User: Which surface of GTP cyclohydrolase I from Myxococcia does this minibinder cover?

Target: MARKTSARRVSKSEQQRSVTAAGQPSLPAMERAVASFLTAAGLDPSAHRELSETPALVAAAWAEEFLDGYRRDPRRILEERIDVGEPRLDEMVTLTGLEFQSVCPHHLLPYGGVAQLAYLPGRYVAGFGQIVGVLDCLSHRLVLQEDLAKQVARALQEGLEARGVAVRLEAQQSCMALRGGRQAHARVVTEAFAGTEAQQREIRARFAGAVGSR

Starting binder: MRRFLVRGEVSSPRGDFEVLIPLRAEDDASDADVEADGEAKMRLHEYGSADLPDETVRITVEDA

Predicted structure:
């Protein structure tokens, strides 16, 4: 009788360690690293017009856009929150149709798609631009999709003292599209919730009803 | 109780998205009062839109 070992050990790097910044990026150093990578891969950048600028373009895109979230702090994004006193929340606020792009730390491959963010306001609310800014900040890092969802939920809950936060990310993973090609059209859905156990149960129930309206 | 959905269609330099706020109102509430309540709740979030200074929000209130 064959034994099925369905349990998988999750490495500490996948569960317990966020990829954090150690310093400021150096565009010249990144450019040299990319050129060295192409050469090590057996390519001759001087032989191909499309590769001659690639090291500079990669360095700029990565430092200034893909990873610029490491130079921002979601807590500071939410500092100018609006104190509405003690509103009793029967009204869940849902942002839907948000687009996001991020980069997986395993192969440095992109993933992206759409997000839904919902919260039950406690004492504080924030502007829509601040809420979208938290998603943008945390997305512009090396982060797994499931960890991104958790980080956004936590940042909103803590920054707004919300009485529950729900996050849903639906994305296409480039590794599924590129490596083997067998699941090229698959979408990965991750959800995360933040708050006390009671708050999470409440918003989870309300959020499940709202997801059908996407 | 009557159920409504406040929908904010947000157009901004960072992209377009929607904001949804469900509301409840007494059966005898006027349509004007429900619309005013929904717009007020939506516009609370416009104060923080300083990071999106060209943001435009079109608000509608619908029966749910």
């Amino acid at each position: 009788m064959a034994r099925k070992t369905s349990a998988r050990r999750v490495s500490k790097s996948e569960q317990q360690r966020s990829v954090t910044a150690a310093g400021q990026p150096s565009l010249p150093a990144m450019e040299r690293a990319v050129a060295s990578f192409l050469t090590a891969a057996g390519l001759d950048p001087s032989a191909h017009r499309e590769l001659s600028e690639t090291p500079a373009l990669v360095a700029a895109a990565w430092a200034e856009e893909f990873l610029d979230g490491y130079r921002r702090d979601p807590r500071r994004i939410l500092e100018e929150r609006i104190d509405v006193g003690e509103p009793r929340l029967d009204e869940m606020v849902t942002l839907t149709g948000l687009e996001f792009q991020s980069v997986c730390p395993h192969h440095l491959l992109p993933y992206g798609g759409v997000a839904q963010l919902a919260y039950l306001p406690g004492r504080y609310v924030a502007g829509f631009g601040q809420i979208v800014g938290v998603l943008d900040c945390l997305s512009h890092r090396l982060v797994l999709q499931e960890d991104l969802a958790k980080q956004v939920a936590r940042a909103l809950q803590e920054g707004l003292e919300a009485r529950g936060v729900a996050v849903r990310l639906e994305a296409q993973q480039s590794c599924m599209a590129l490596r083997g090609g067998r699941q090229a059209h698959a979408r990965v859905v991750t959800e995360a919730f933040a708050g006390t156990e009671a708050q999470q149960r409440e918003i989870r129930a309300r959020f499940a009803g709202a997801v059908g309206s996407r | 109780m009557r159920r409504f959905l406040v929908r904010g269609e947000v157009s901004s330099p960072r992209g377009d998205f929607e904001v949804l706020i469900p509301l409840r109102a007494e059966d005898d509430a006027s349509d004007a009062d429900v619309e005013a309540d929904g717009e007020a709740k939506m516009r609370l979030h416009e104060y923080g839109s300083a990071d999106l200074p060209d943001e435009t929000v079109r608000i509608t209130v619908e029966d749910a």

Advisor: It covers an exposed strand and a neighbouring helix. The binder's second strand pairs with the target's Thr94 and Thr96, and its side chains cover the target's hydrophobic Val93, Leu95, Leu98, Phe128 and Val132. Nearby, binder Lys41 forms a salt bridge with target Glu91. All structures and binding outcomes here are computed, with no affinity measurements behind them.

User: Where does Phe17→Met + Glu18→Arg land relative to the starting design?

Advisor: Far below it in predicted binding. Binder Phe17 covers the target's Leu95, Leu98, Phe128 and Val132, while Glu18 pairs backbones with target Thr96. The variant cannot be placed reliably on the target, and neither mutation can be singled out.

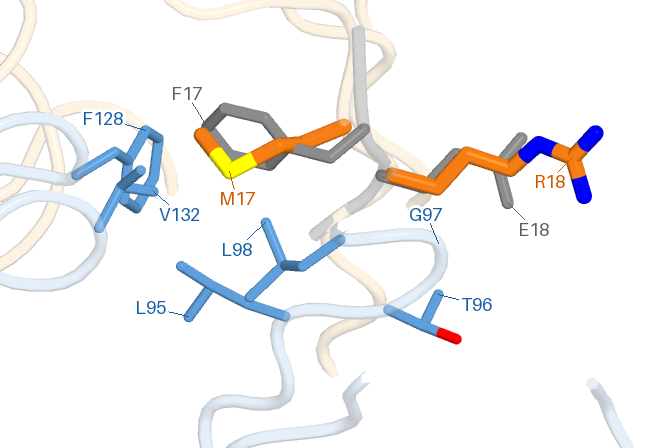
Phe17→Met + Glu18→Arg overlaid on the earlier pose near target Leu95, Thr96 and Phe128, with old side chains gray, new ones orange and target residues blue. Each close-up shows one of several predicted models, with close polar atoms joined by dashes; the text goes by what most predictions agree on, which may be fewer bonds.

User: Is Leu20→Arg predicted to bind less well?

Advisor: No, about as well. Arginine keeps the backbone hydrogen bond to target Thr94, loses leucine's contact with Thr96 and approaches the target's like-charged Arg214. The backbone seems to matter most here.

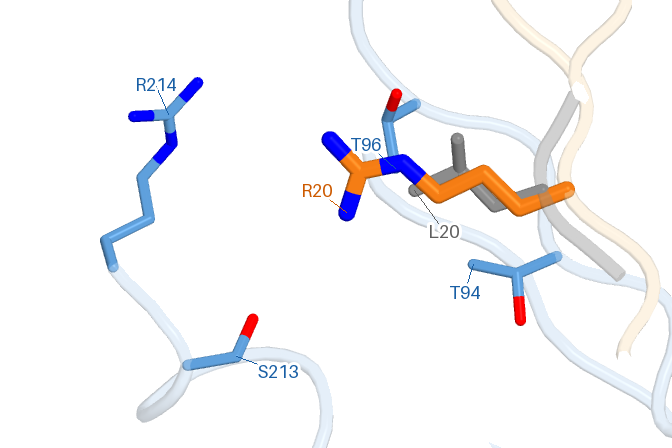
Leu20→Arg with target Thr94, Thr96 and Arg214.

User: Say whether Ser49→Ala raises binding.

Advisor: It doesn't; predicted binding is flat. Serine only grazes target Gly129, and alanine makes no lasting contact. A hydrogen bond from binder His45 to target Tyr119 also disappears, at no apparent cost.

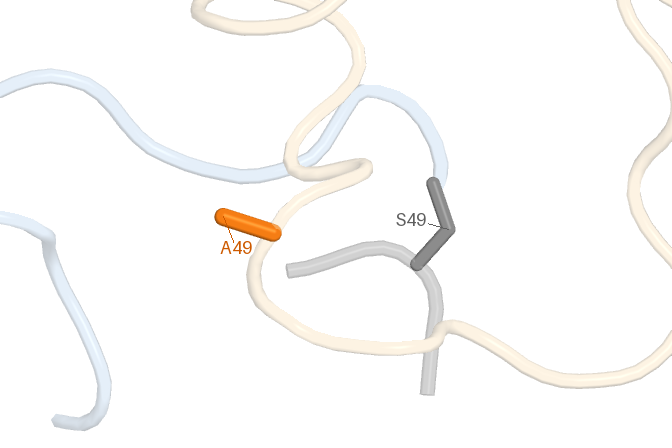
Ser49→Ala, with the old binder overlaid on the new pose and no target residue near enough to draw.

User: Where does Val10→Met land?

Advisor: On par, by prediction. Both hydrophobic side chains rest against target Phe128 from the binder's first strand, so extra length seems to add nothing.

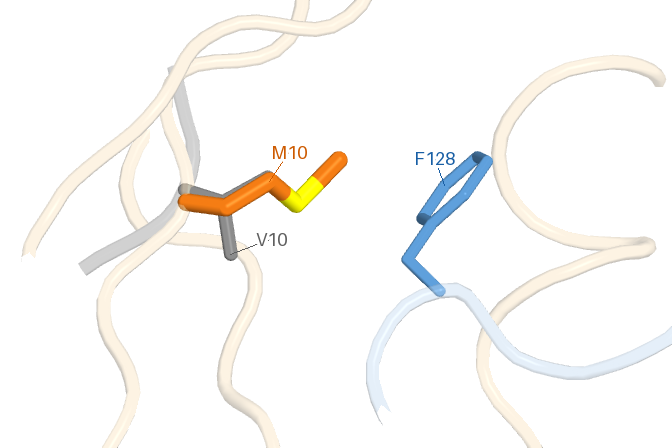
Val10→Met with target Phe128.

User: Does Tyr47→Arg bind less well?

Advisor: No, it is predicted to bind better, and it becomes the working design. Tyrosine in this binder loop lies against target Ile82, which arginine only brushes. The contacts don't explain the gain.

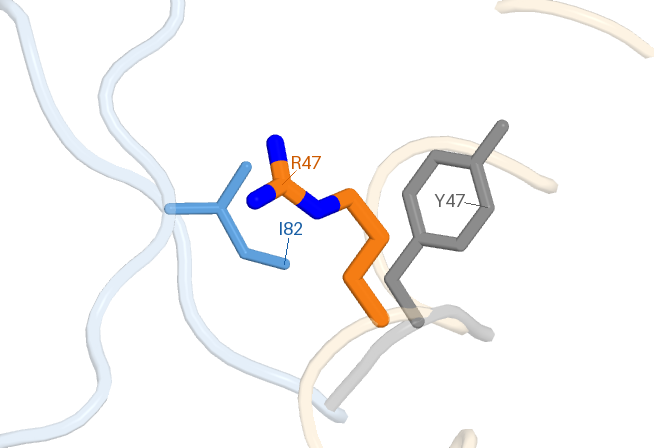
Tyr47→Arg with target Ile82.

User: Does Phe17→Gly raise binding?

Advisor: It doesn't; it lowers predicted binding. Without the ring, the binder only skims the target's Thr96, Gly97, Leu98 and Phe128. Glycine probably leaves the hydrophobic patch uncovered, and its flexibility may loosen the strand.

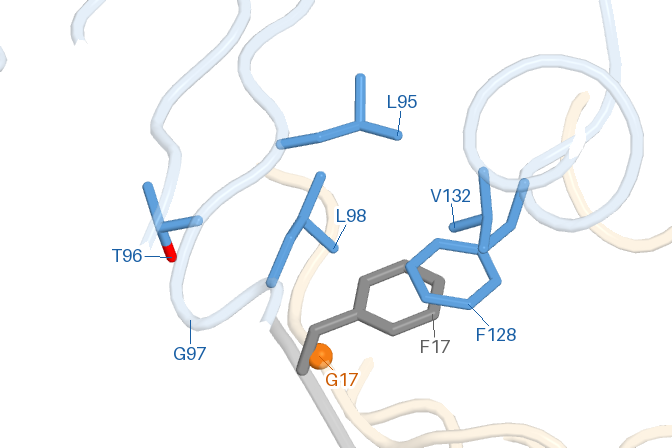
Phe17→Gly with target Leu95, Leu98, Phe128 and Val132.

User: Where does Phe17→Leu land relative to the working design?

Advisor: Below it, in the prediction. Leucine still touches the target's Leu95 and Leu98 but loses Phe128 and Val132. It appears too small to span the patch from strand to helix as phenylalanine does.

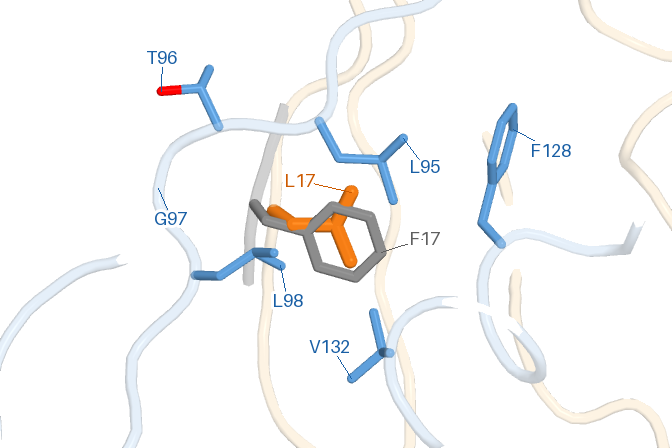
Phe17→Leu with target Leu95, Leu98, Phe128 and Val132.

User: Does Pro22→His + Gly48→Tyr bind less well?

Advisor: Yes, less well, as modelled. Both original residues hardly reach the target. Histidine lies against target Met92 and bonds to its backbone, and tyrosine meets target Ile82. Meanwhile, binder Lys41 leaves target Leu89 and nears the positive Arg88. That shift may offset the new contacts, but the mutations' effects can't be separated.

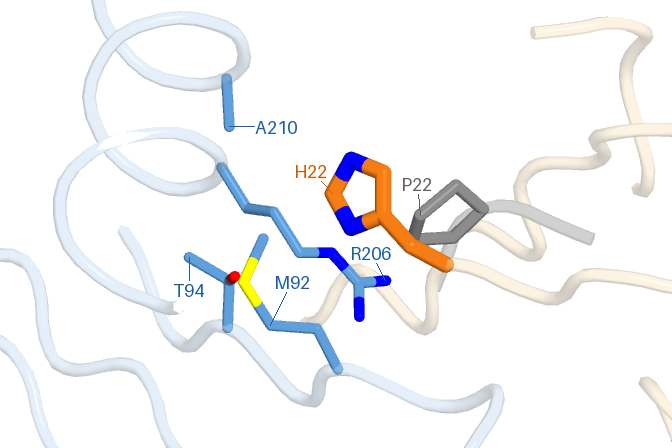
Pro22→His with target Met92, Thr94 and Arg206.

User: Say whether Phe17→Leu + Glu55→Ser raises binding.

Advisor: It doesn't; computed binding is level with the working design, which stays. Leucine again misses the target's Phe128 and Val132, and serine, like glutamate, only grazes Phe128. Since leucine alone does worse, Glu55→Ser seems to compensate, perhaps by removing a charge beside the hydrophobic patch. Binder Asp51 also gains a salt bridge to target Arg72.

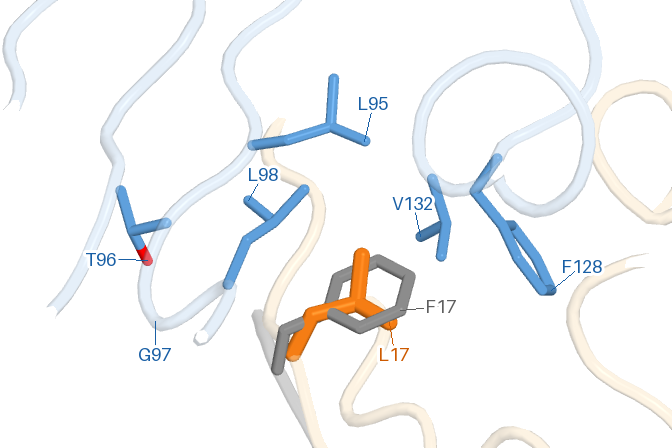
Phe17→Leu, from the double variant, with target Leu95, Leu98 and Phe128.

User: Where does His45→Trp land?

Advisor: Below the working design in predicted binding. Tryptophan keeps histidine's contacts with the target's Val93, Val125 and Phe128 but loses the hydrogen bond to Tyr119, which Ser49→Ala suggests is dispensable. Bulk is the likelier problem, since binder Ile21 comes away from the target's Glu91 and Val93.

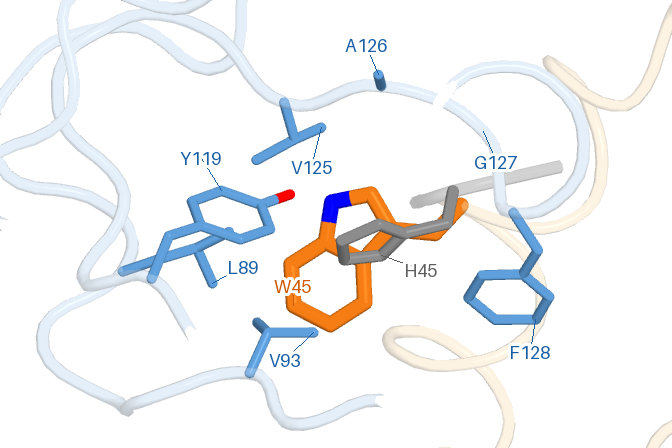
His45→Trp with target Val93, Tyr119, Val125 and Phe128.

User: Is Pro22→Thr expected to bind less well?

Advisor: Yes, less well. Proline has little contact, whereas threonine hydrogen-bonds to the target's Arg206 and the backbones of Asp90 and Met92. Binder Lys41 again shifts from target Leu89 toward Arg88. Both variants lacking proline do worse despite added bonds, so its rigidity may help shape the strand.

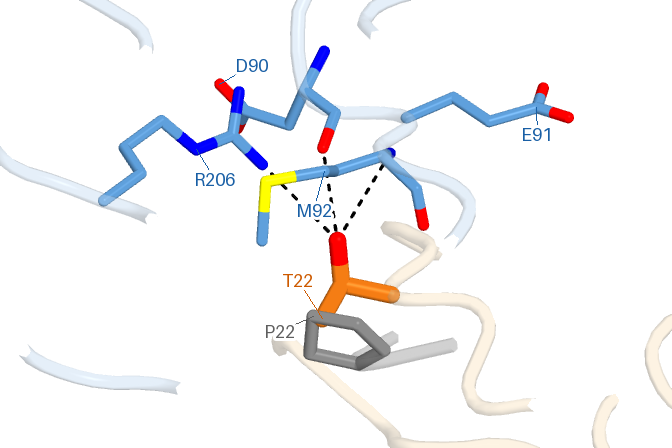
Pro22→Thr with target Asp90, Met92 and Arg206.

User: Does Lys41→Arg + Glu55→Ile raise binding?

Advisor: It does, by prediction, and both mutations enter the working design. Arginine keeps the salt bridge to target Glu91 and trades contact with Leu89 for Arg88, despite the like charge. Binder Asp37 gains a salt bridge to that same Arg88. Isoleucine settles against target Phe128, which glutamate only grazes, a plausible hydrophobic gain. Either mutation could be responsible.

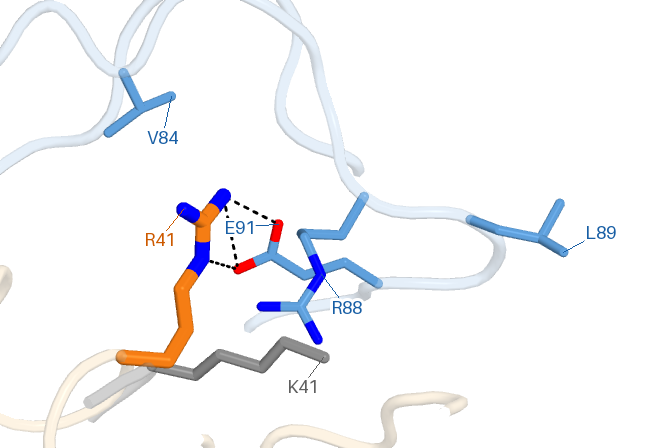
Lys41→Arg with target Arg88, Leu89 and Glu91.

User: Where does Arg41→Gln land?

Advisor: On par in predicted binding, so arginine stays. Glutamine replaces the salt bridge with hydrogen bonds to the target's Glu91 and Arg88, and removes the repulsion from Arg88. A neutral amide seems to suit this pair of opposite charges just as well.

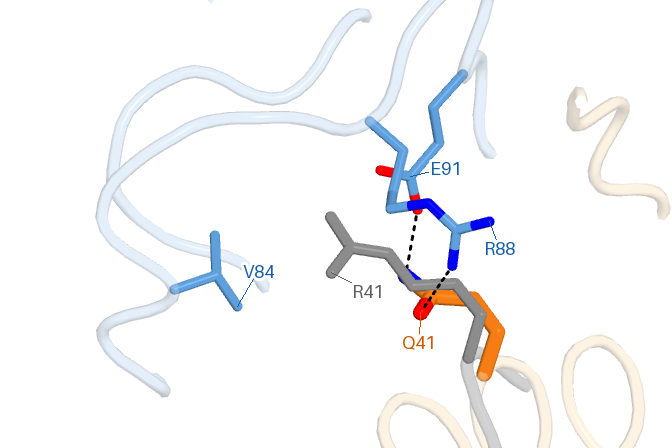
Arg41→Gln with target Val84, Arg88 and Glu91.

User: Does Asp51→Met bind less well?

Advisor: No, it is computed to bind better, and it joins the working design. The binder loop gives up a salt bridge to target Arg72, and methionine lies along the target's helix at Gly133 and Asp136. Glycine leaves room for a long side chain, and removing a negative charge near Asp136 may also help.

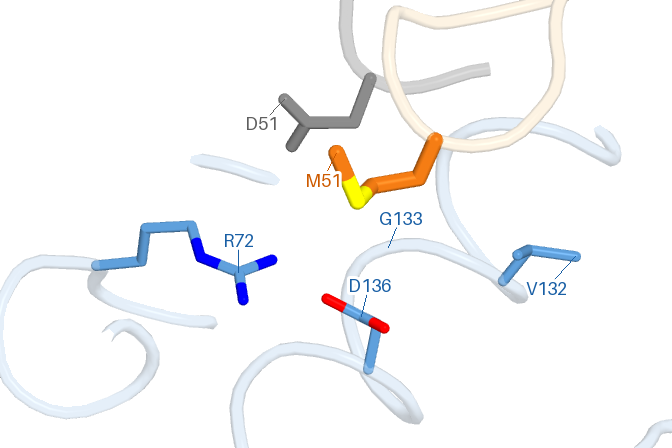
Asp51→Met with target Arg72, Gly133 and Asp136.

User: Say whether Arg41→Glu + Leu52→Glu raises binding.

Advisor: It doesn't; it lowers predicted binding sharply. Binder Glu41 forms a salt bridge with target Arg88 but faces the negative Glu91, and binder Leu23 and Arg24 lose contacts with that target loop. Leucine at 52 covers the target's Phe128, Gly129 and Val132, whereas glutamate holds no stable contact. Both mutations could contribute.

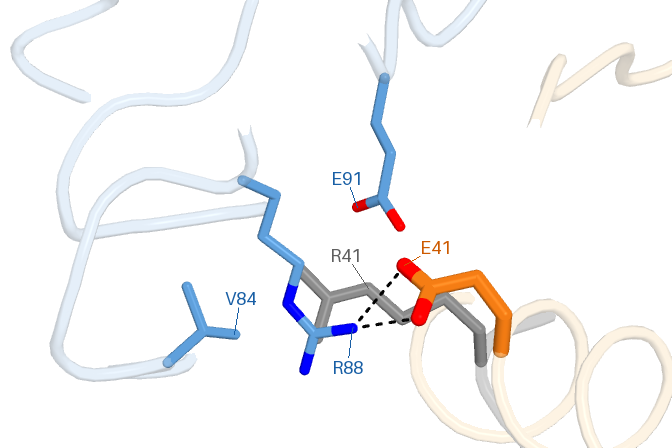
Arg41→Glu with target Val84, Arg88 and Glu91.

User: Where does Arg41→Asp land?

Advisor: Below the working design, as predicted binding goes. Aspartate also exchanges the Glu91 salt bridge for one with target Arg88, and binder Leu23 and Arg24 lose the same contacts. An acid beside target Glu91 seems to unsettle this region. The smaller drop hints that losing Leu52 adds to the previous variant's penalty, though the acids differ.

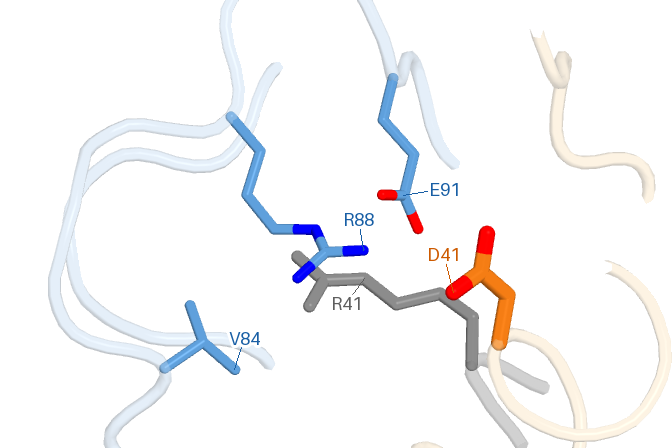
Arg41→Asp with target Val84, Arg88 and Glu91.

User: Which design is best overall?

Advisor: The one carrying Lys41→Arg + Tyr47→Arg + Asp51→Met + Glu55→Ile. It is predicted to bind far better than the start, with a confidently modelled interface.

Final binder: MRRFLVRGEVSSPRGDFEVLIPLRAEDDASDADVEADGEARMRLHERGSAMLPDITVRITVEDA

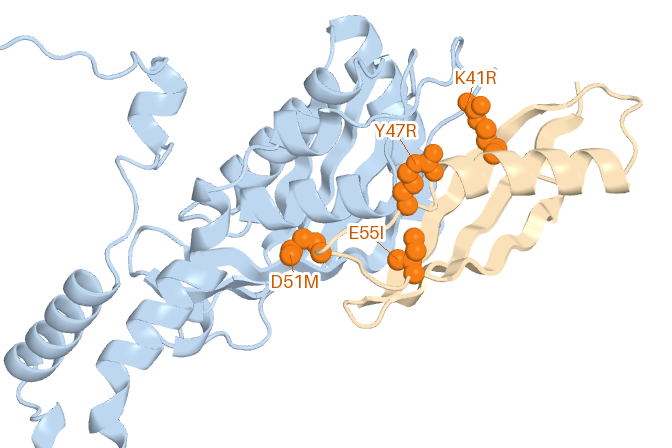
The final complex, with the target pale blue, the binder pale orange and the changed side chains as orange spheres.

User: What does this target want from a binder?

Advisor: The predictions favor a strand that pairs with the target's Thr94 and Thr96, plus hydrophobic cover around its Phe128. On the binder, that means phenylalanine at 17 to span strand and helix, supported by Val10, Val19 and Leu52, and histidine at 45 against the target's Val93 and Val125.

They also favor methionine at binder position 51 along the target's helix, arginine over tyrosine at 47, and probably an uncharged residue at 55. Position 41 suits arginine or glutamine, either of which can engage target Glu91. Positions 10, 20 and 49 tolerate the substitutions tried.

The changes to avoid are a smaller side chain at 17, tryptophan at 45, an acid at 41 and probably at 52, and replacing Pro22, even when that adds hydrogen bonds.